# Substitutions in a minibinder against a bacterial hemerythrin HHE family protein

The binder covered a largely helical surface of the target, a bacterial cation-binding hemerythrin HHE family protein. Aromatic and aliphatic side chains lay there among charged ones, facing chiefly the third helix of the 74-residue binder.

Target sequence: MNSTLIFQEPTQAVVLGYAPMDDVHAEFADVIARAAACNDADFMSCLDEVIRHLRSHFEAEDAWMRASDFPPKDCHMQEHAAVLRSADEVCALPAERQVDVGRAFVRELADWFPGHADYLDSALAAWMCKRAHGGKPIVLHRREKSE

Starting binder: RIDFKAARSTFERLPAEEKVEFLKKFIEEIQAYIEESIRNNGGGDGEDVPEYFVFYNLFKFQYRIETAIEKARQ

All structures and effects on binding were computed, and none was tested experimentally. Each candidate was made from the running best, initially the starting binder, and compared with it.

## F to W at position 55, R to H at 64, I to V at 69

These substitutions in helix 3 were followed by a large predicted impairment of binding. Binder F55 had packed against target C75, R64 had formed a salt bridge with target E108, and I69 had rested on target E89 and L93. The candidate could not be placed reliably, and no single substitution could be blamed.

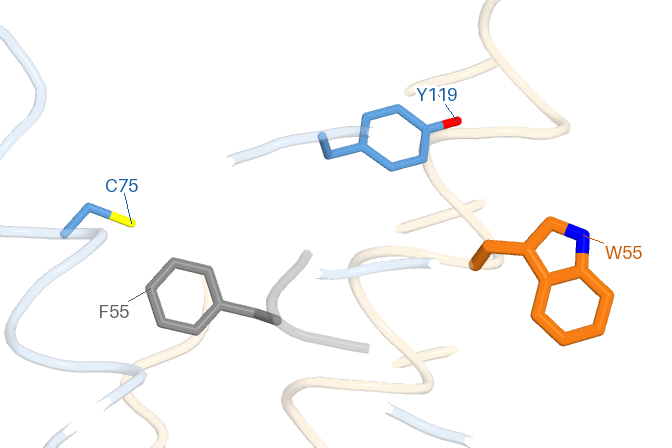
F to W at position 55 is overlaid on the earlier pose near target C75 and Y119, with the old side chain gray, the new one orange and target residues blue. The close-ups each come from a single predicted structure, whose polar contacts are dashed; some don't hold up in repeat predictions, and the text doesn't count them.

## F to Y at position 4

Upon this substitution in helix 1, the complex was predicted to form about as readily. Neither ring made lasting contact with the target, so the added hydroxyl presumably had little to influence.

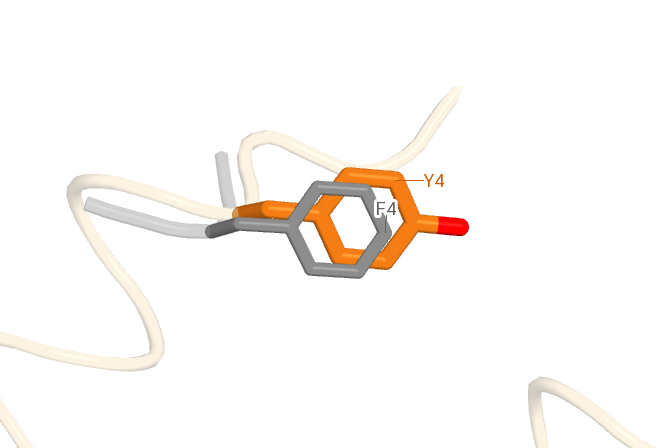
F to Y at position 4 is shown with no target residue near enough to draw.

## L to N at position 58, R to L at 64, I to W at 65

This helix 3 variant showed a large loss of predicted affinity. Binder L58 had lain against target E79 and A82, and I65 against target F105 and E108. No dependable pose emerged. Added polarity at 58, loss of the salt bridge at 64 or extra bulk at 65 could each have contributed.

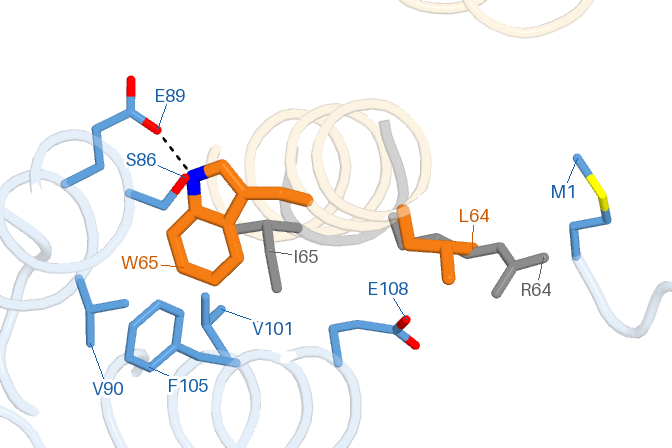
I to W at position 65 and R to L at 64 appear with target M1, S86, E89, V90, V101, F105 and E108.

## K to R at position 60

This substitution in helix 3 tightened the binder's predicted grip. Lysine had found no stable partner, whereas arginine just reached target D111. Its longer side chain and broad guanidinium group probably suited that acidic site better. The candidate became the running best.

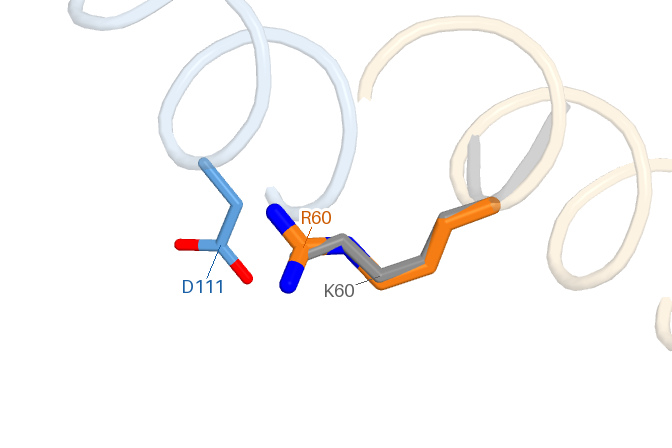
K to R at position 60 is shown beside target D111.

## F to R at position 55, E to P at 66, I to L at 69

Together, these helix 3 substitutions seemed to diminish predicted affinity greatly. All affected residues facing the target, including binder E66, which had sat near the like-charged target E89. The pose became uncertain. Proline, lacking a backbone amide hydrogen, may have disrupted the helix, although its effect was not isolated.

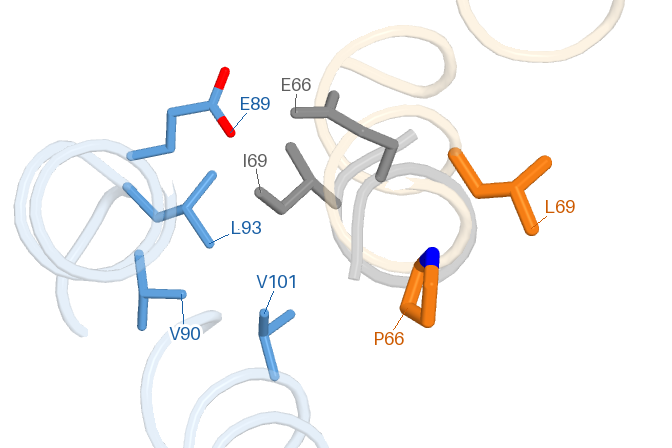
I to L at position 69 and E to P at 66 are overlaid on the earlier pose near target E89, V90, L93 and V101.

## I to Q at position 69

Changing this helix 3 residue alone severely impaired predicted binding. Isoleucine had packed against target E89 and L93, but the glutamine candidate had no reliable pose. A polar amide was probably a poor replacement for hydrocarbon beside the target's leucine.

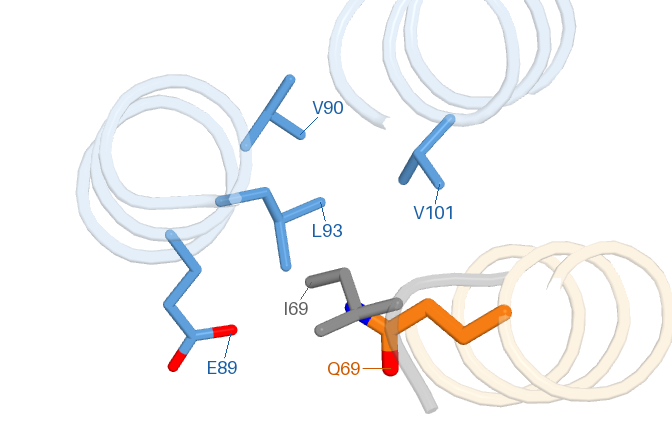
I to Q at position 69 appears with target E89, V90, L93 and V101.

## E to Q at position 66

With this helix 3 substitution, the modeled complex formed about as readily as before. Glutamine removed the like-charge pairing and only grazed target E89, while binder A72 gained contact with target L93. The repulsion had apparently cost little, and the running best was retained.

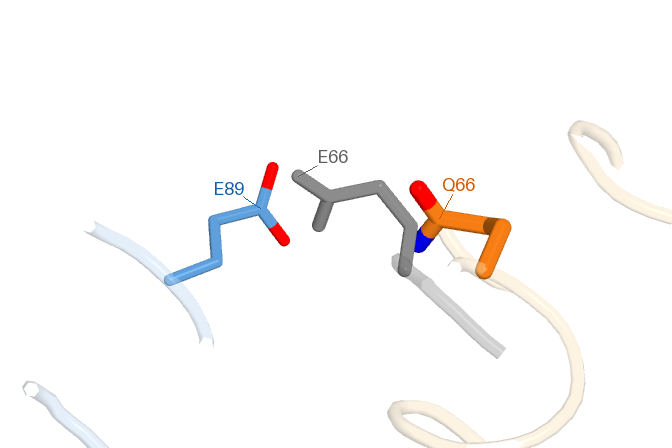
E to Q at position 66 is shown beside target E89.

## F to W at position 61

This variant suffered a large loss of predicted affinity. From the middle of helix 3, phenylalanine had nestled among target V83, S86, F105, E108, L109 and W112. Tryptophan yielded no trustworthy pose, suggesting that this largely hydrophobic pocket could not accommodate the larger ring system.

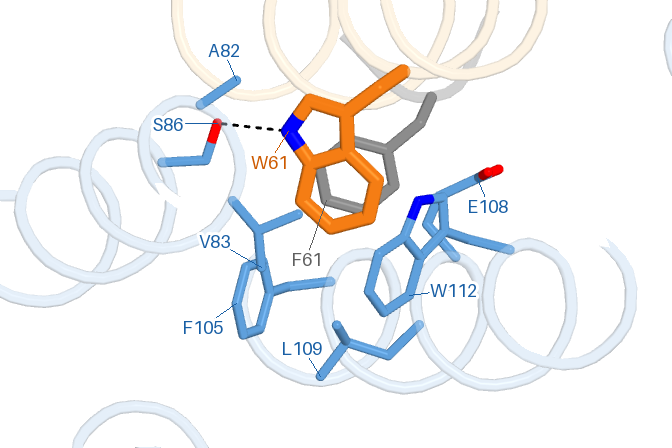
F to W at position 61 appears among target A82, V83, S86, F105, E108, L109 and W112.

## A to S at position 72

This substitution near the end of helix 3 kept the predicted grip much as it was. Alanine had packed against target R97 and hydrogen-bonded to it through the backbone. Serine also packed and hydrogen-bonded there. The backbone of binder I69 gained a bond to R97, but binder R73 now lay near that like charge, perhaps offsetting the benefit. Serine was not carried forward.

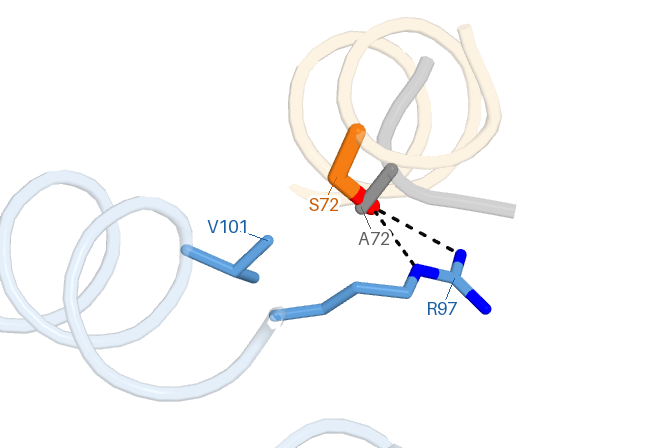
A to S at position 72 is shown with target R97 and V101.

## R to W at position 64

This helix 3 substitution appeared to diminish predicted affinity sharply. In the running best, arginine had packed against target E108 and formed salt bridges with both E108 and D111. Tryptophan could offer these carboxylates no charge, and no convincing pose was found. The earlier losses involving histidine and leucine here were also consistent with a need for positive charge.

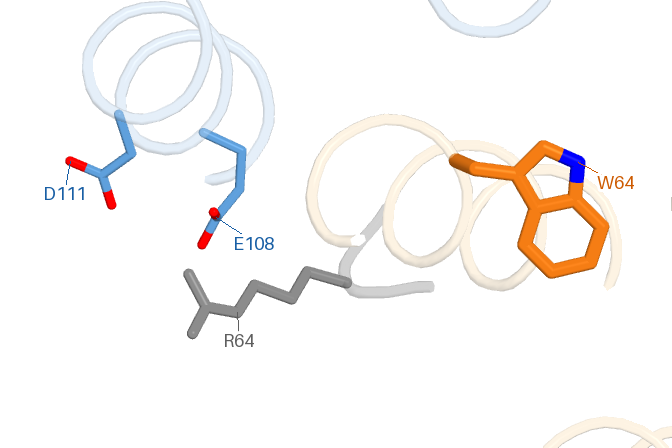
R to W at position 64 is overlaid on the earlier pose near target E108 and D111.

## K to A at position 19, I to L at 69, A to I at 72

These substitutions brought an impairment of predicted binding. In helix 2, alanine lost the lysine's slight contact with target E89. In helix 3, L69 kept its predecessor's partners and both new side chains reached target V101. However, I72 lacked the backbone hydrogen bond to target R97, and binder F55 left target C75. The added packing apparently did not repay the losses.

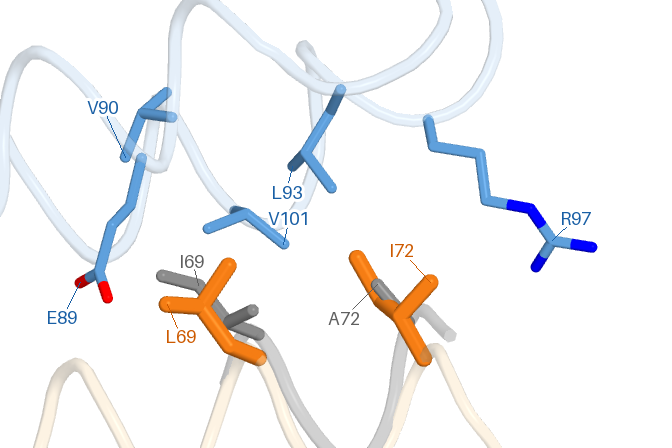
I to L at position 69 and A to I at 72 appear with target E89, V90, L93, R97 and V101.

## V to T at position 54, F to G at 61, R to Y at 73

Upon these helix 3 substitutions, the complex was predicted to form far less readily, with no dependable pose. Binder V54 had packed against target Y119 and L120, while R73 had brushed target L93. Glycine removed the ring that filled the pocket at 61, a likely cause, though the accompanying changes prevented firm attribution.

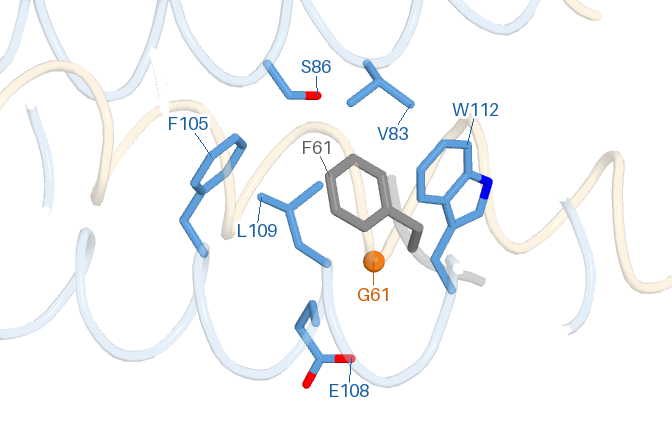
F to G at position 61 is overlaid on the earlier pose among target V83, S86, F105, E108, L109 and W112.

## L to V at position 58

This helix 3 variant gained predicted affinity and became the running best. Valine kept the contact with target E79 but gave up A82, and binder R8 lost a hydrogen bond to target Q78. The contacts did not explain the gain, though a shorter nonpolar side chain may have fitted more easily.

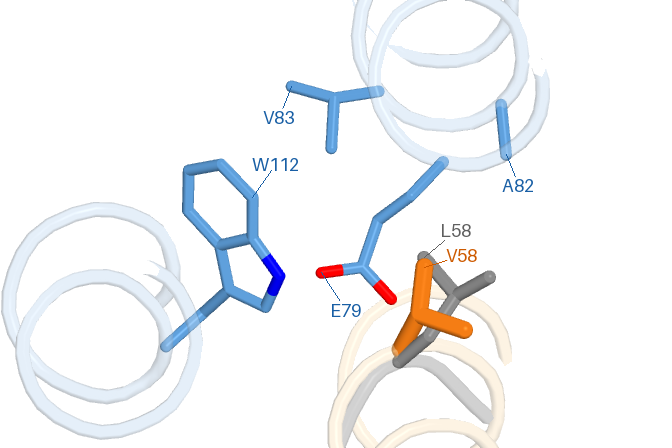
L to V at position 58 is shown with target E79, A82, V83 and W112.

## P to N at position 50

This substitution early in helix 3 left the predicted grip essentially unchanged. Asparagine lay against target Y119 just as proline had, suggesting that the contact did not require the proline ring.

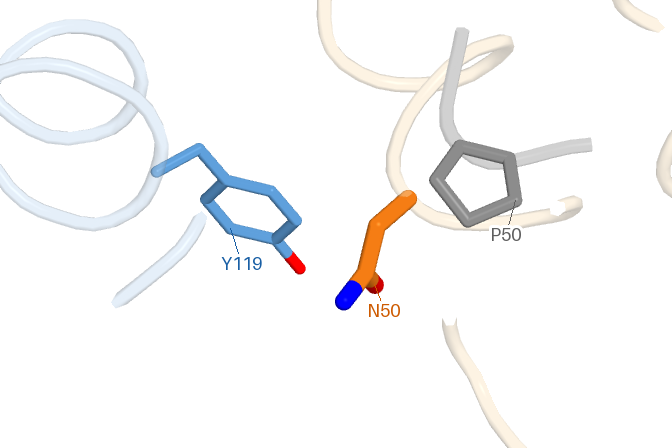
P to N at position 50 is shown beside target Y119.

## V to S at position 54

This helix 3 substitution seemed to leave predicted affinity intact. The smaller, polar serine still met target L120 but no longer packed against Y119. That contact was apparently dispensable, although valine remained in the running best.

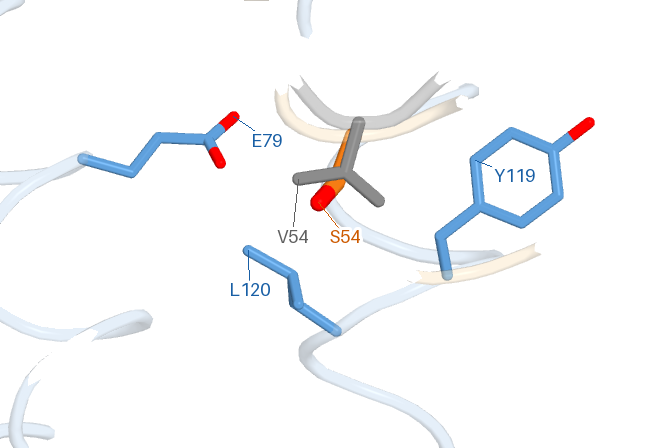
V to S at position 54 appears with target E79, Y119 and L120.

## E to R at position 35, F to K at 53, R to L at 73

These substitutions were followed by an enhancement of predicted binding, and all entered the running best. Position 35, in helix 2, had no lasting target contact before or after. In helix 3, K53 gave up the phenylalanine's packing against target Y119, while L73 packed against target L93, which arginine had only brushed. This hydrophobic pairing may have helped, as may the more positive overall charge, but the contributions could not be separated.

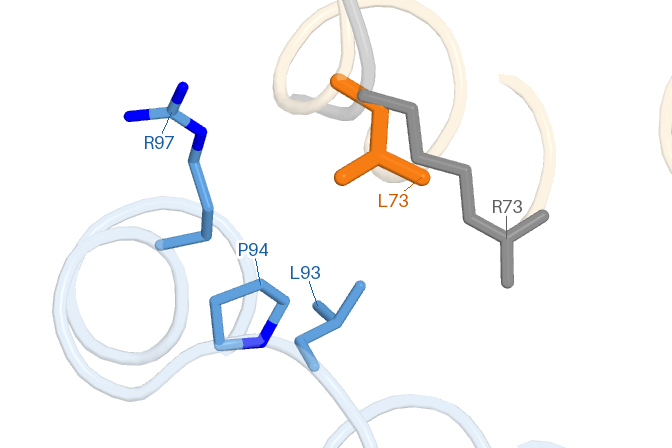
R to L at position 73 is shown with target L93, P94 and R97.

## E to I at position 51

After this helix 3 substitution, the complex was expected to form about as readily. Glutamate had grazed target Y119, and isoleucine instead grazed target C75. Such glancing contact probably buried little surface, and the substitution was not kept.

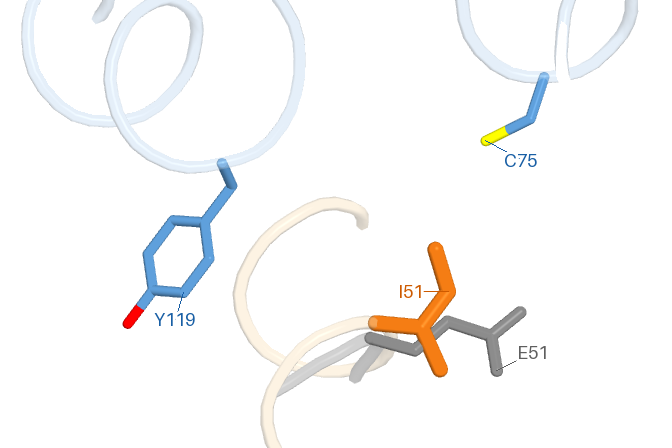
E to I at position 51 appears with target C75 and Y119.

## The resulting design and the target's preferences

The best design carried E to R at position 35, F to K at 53, L to V at 58, K to R at 60 and R to L at 73. It was predicted to bind far better than the starting binder, with a confidently modeled interface.

Best design: RIDFKAARSTFERLPAEEKVEFLKKFIEEIQAYIRESIRNNGGGDGEDVPEYKVFYNVFRFQYRIETAIEKALQ

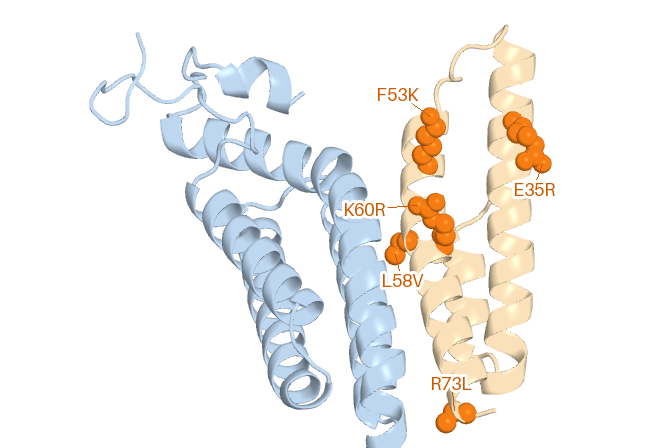
The whole complex is shown with the target pale blue, the binder pale orange and the side chains that differ from the start as orange spheres.

The predictions favored a helix with phenylalanine at binder position 61, in the pocket lined by target V83, F105, L109 and W112. Nonpolar residues extended the interface along the helix: a compact valine at 58, isoleucines at 65 and 69, and leucine at 73, the last supported only in combination. Arginines at 60 and 64 suited target D111 and E108, and a small residue at 72 allowed hydrogen bonding to target R97.

Binder N57 also hydrogen-bonded to the backbone of target W112, and binder E12 and K19 formed salt bridges with target R85 and E89, although none of these was tested alone. Binder positions 4, 50, 51, 54 and 66 tolerated the single substitutions tried.

The predictions argued most clearly against a larger ring at 61, a bulky neutral replacement for the arginine at 64 and a polar side chain at 69. Emptying the pocket at 61 or placing proline in mid-helix also appeared risky, though each was seen only alongside other substitutions.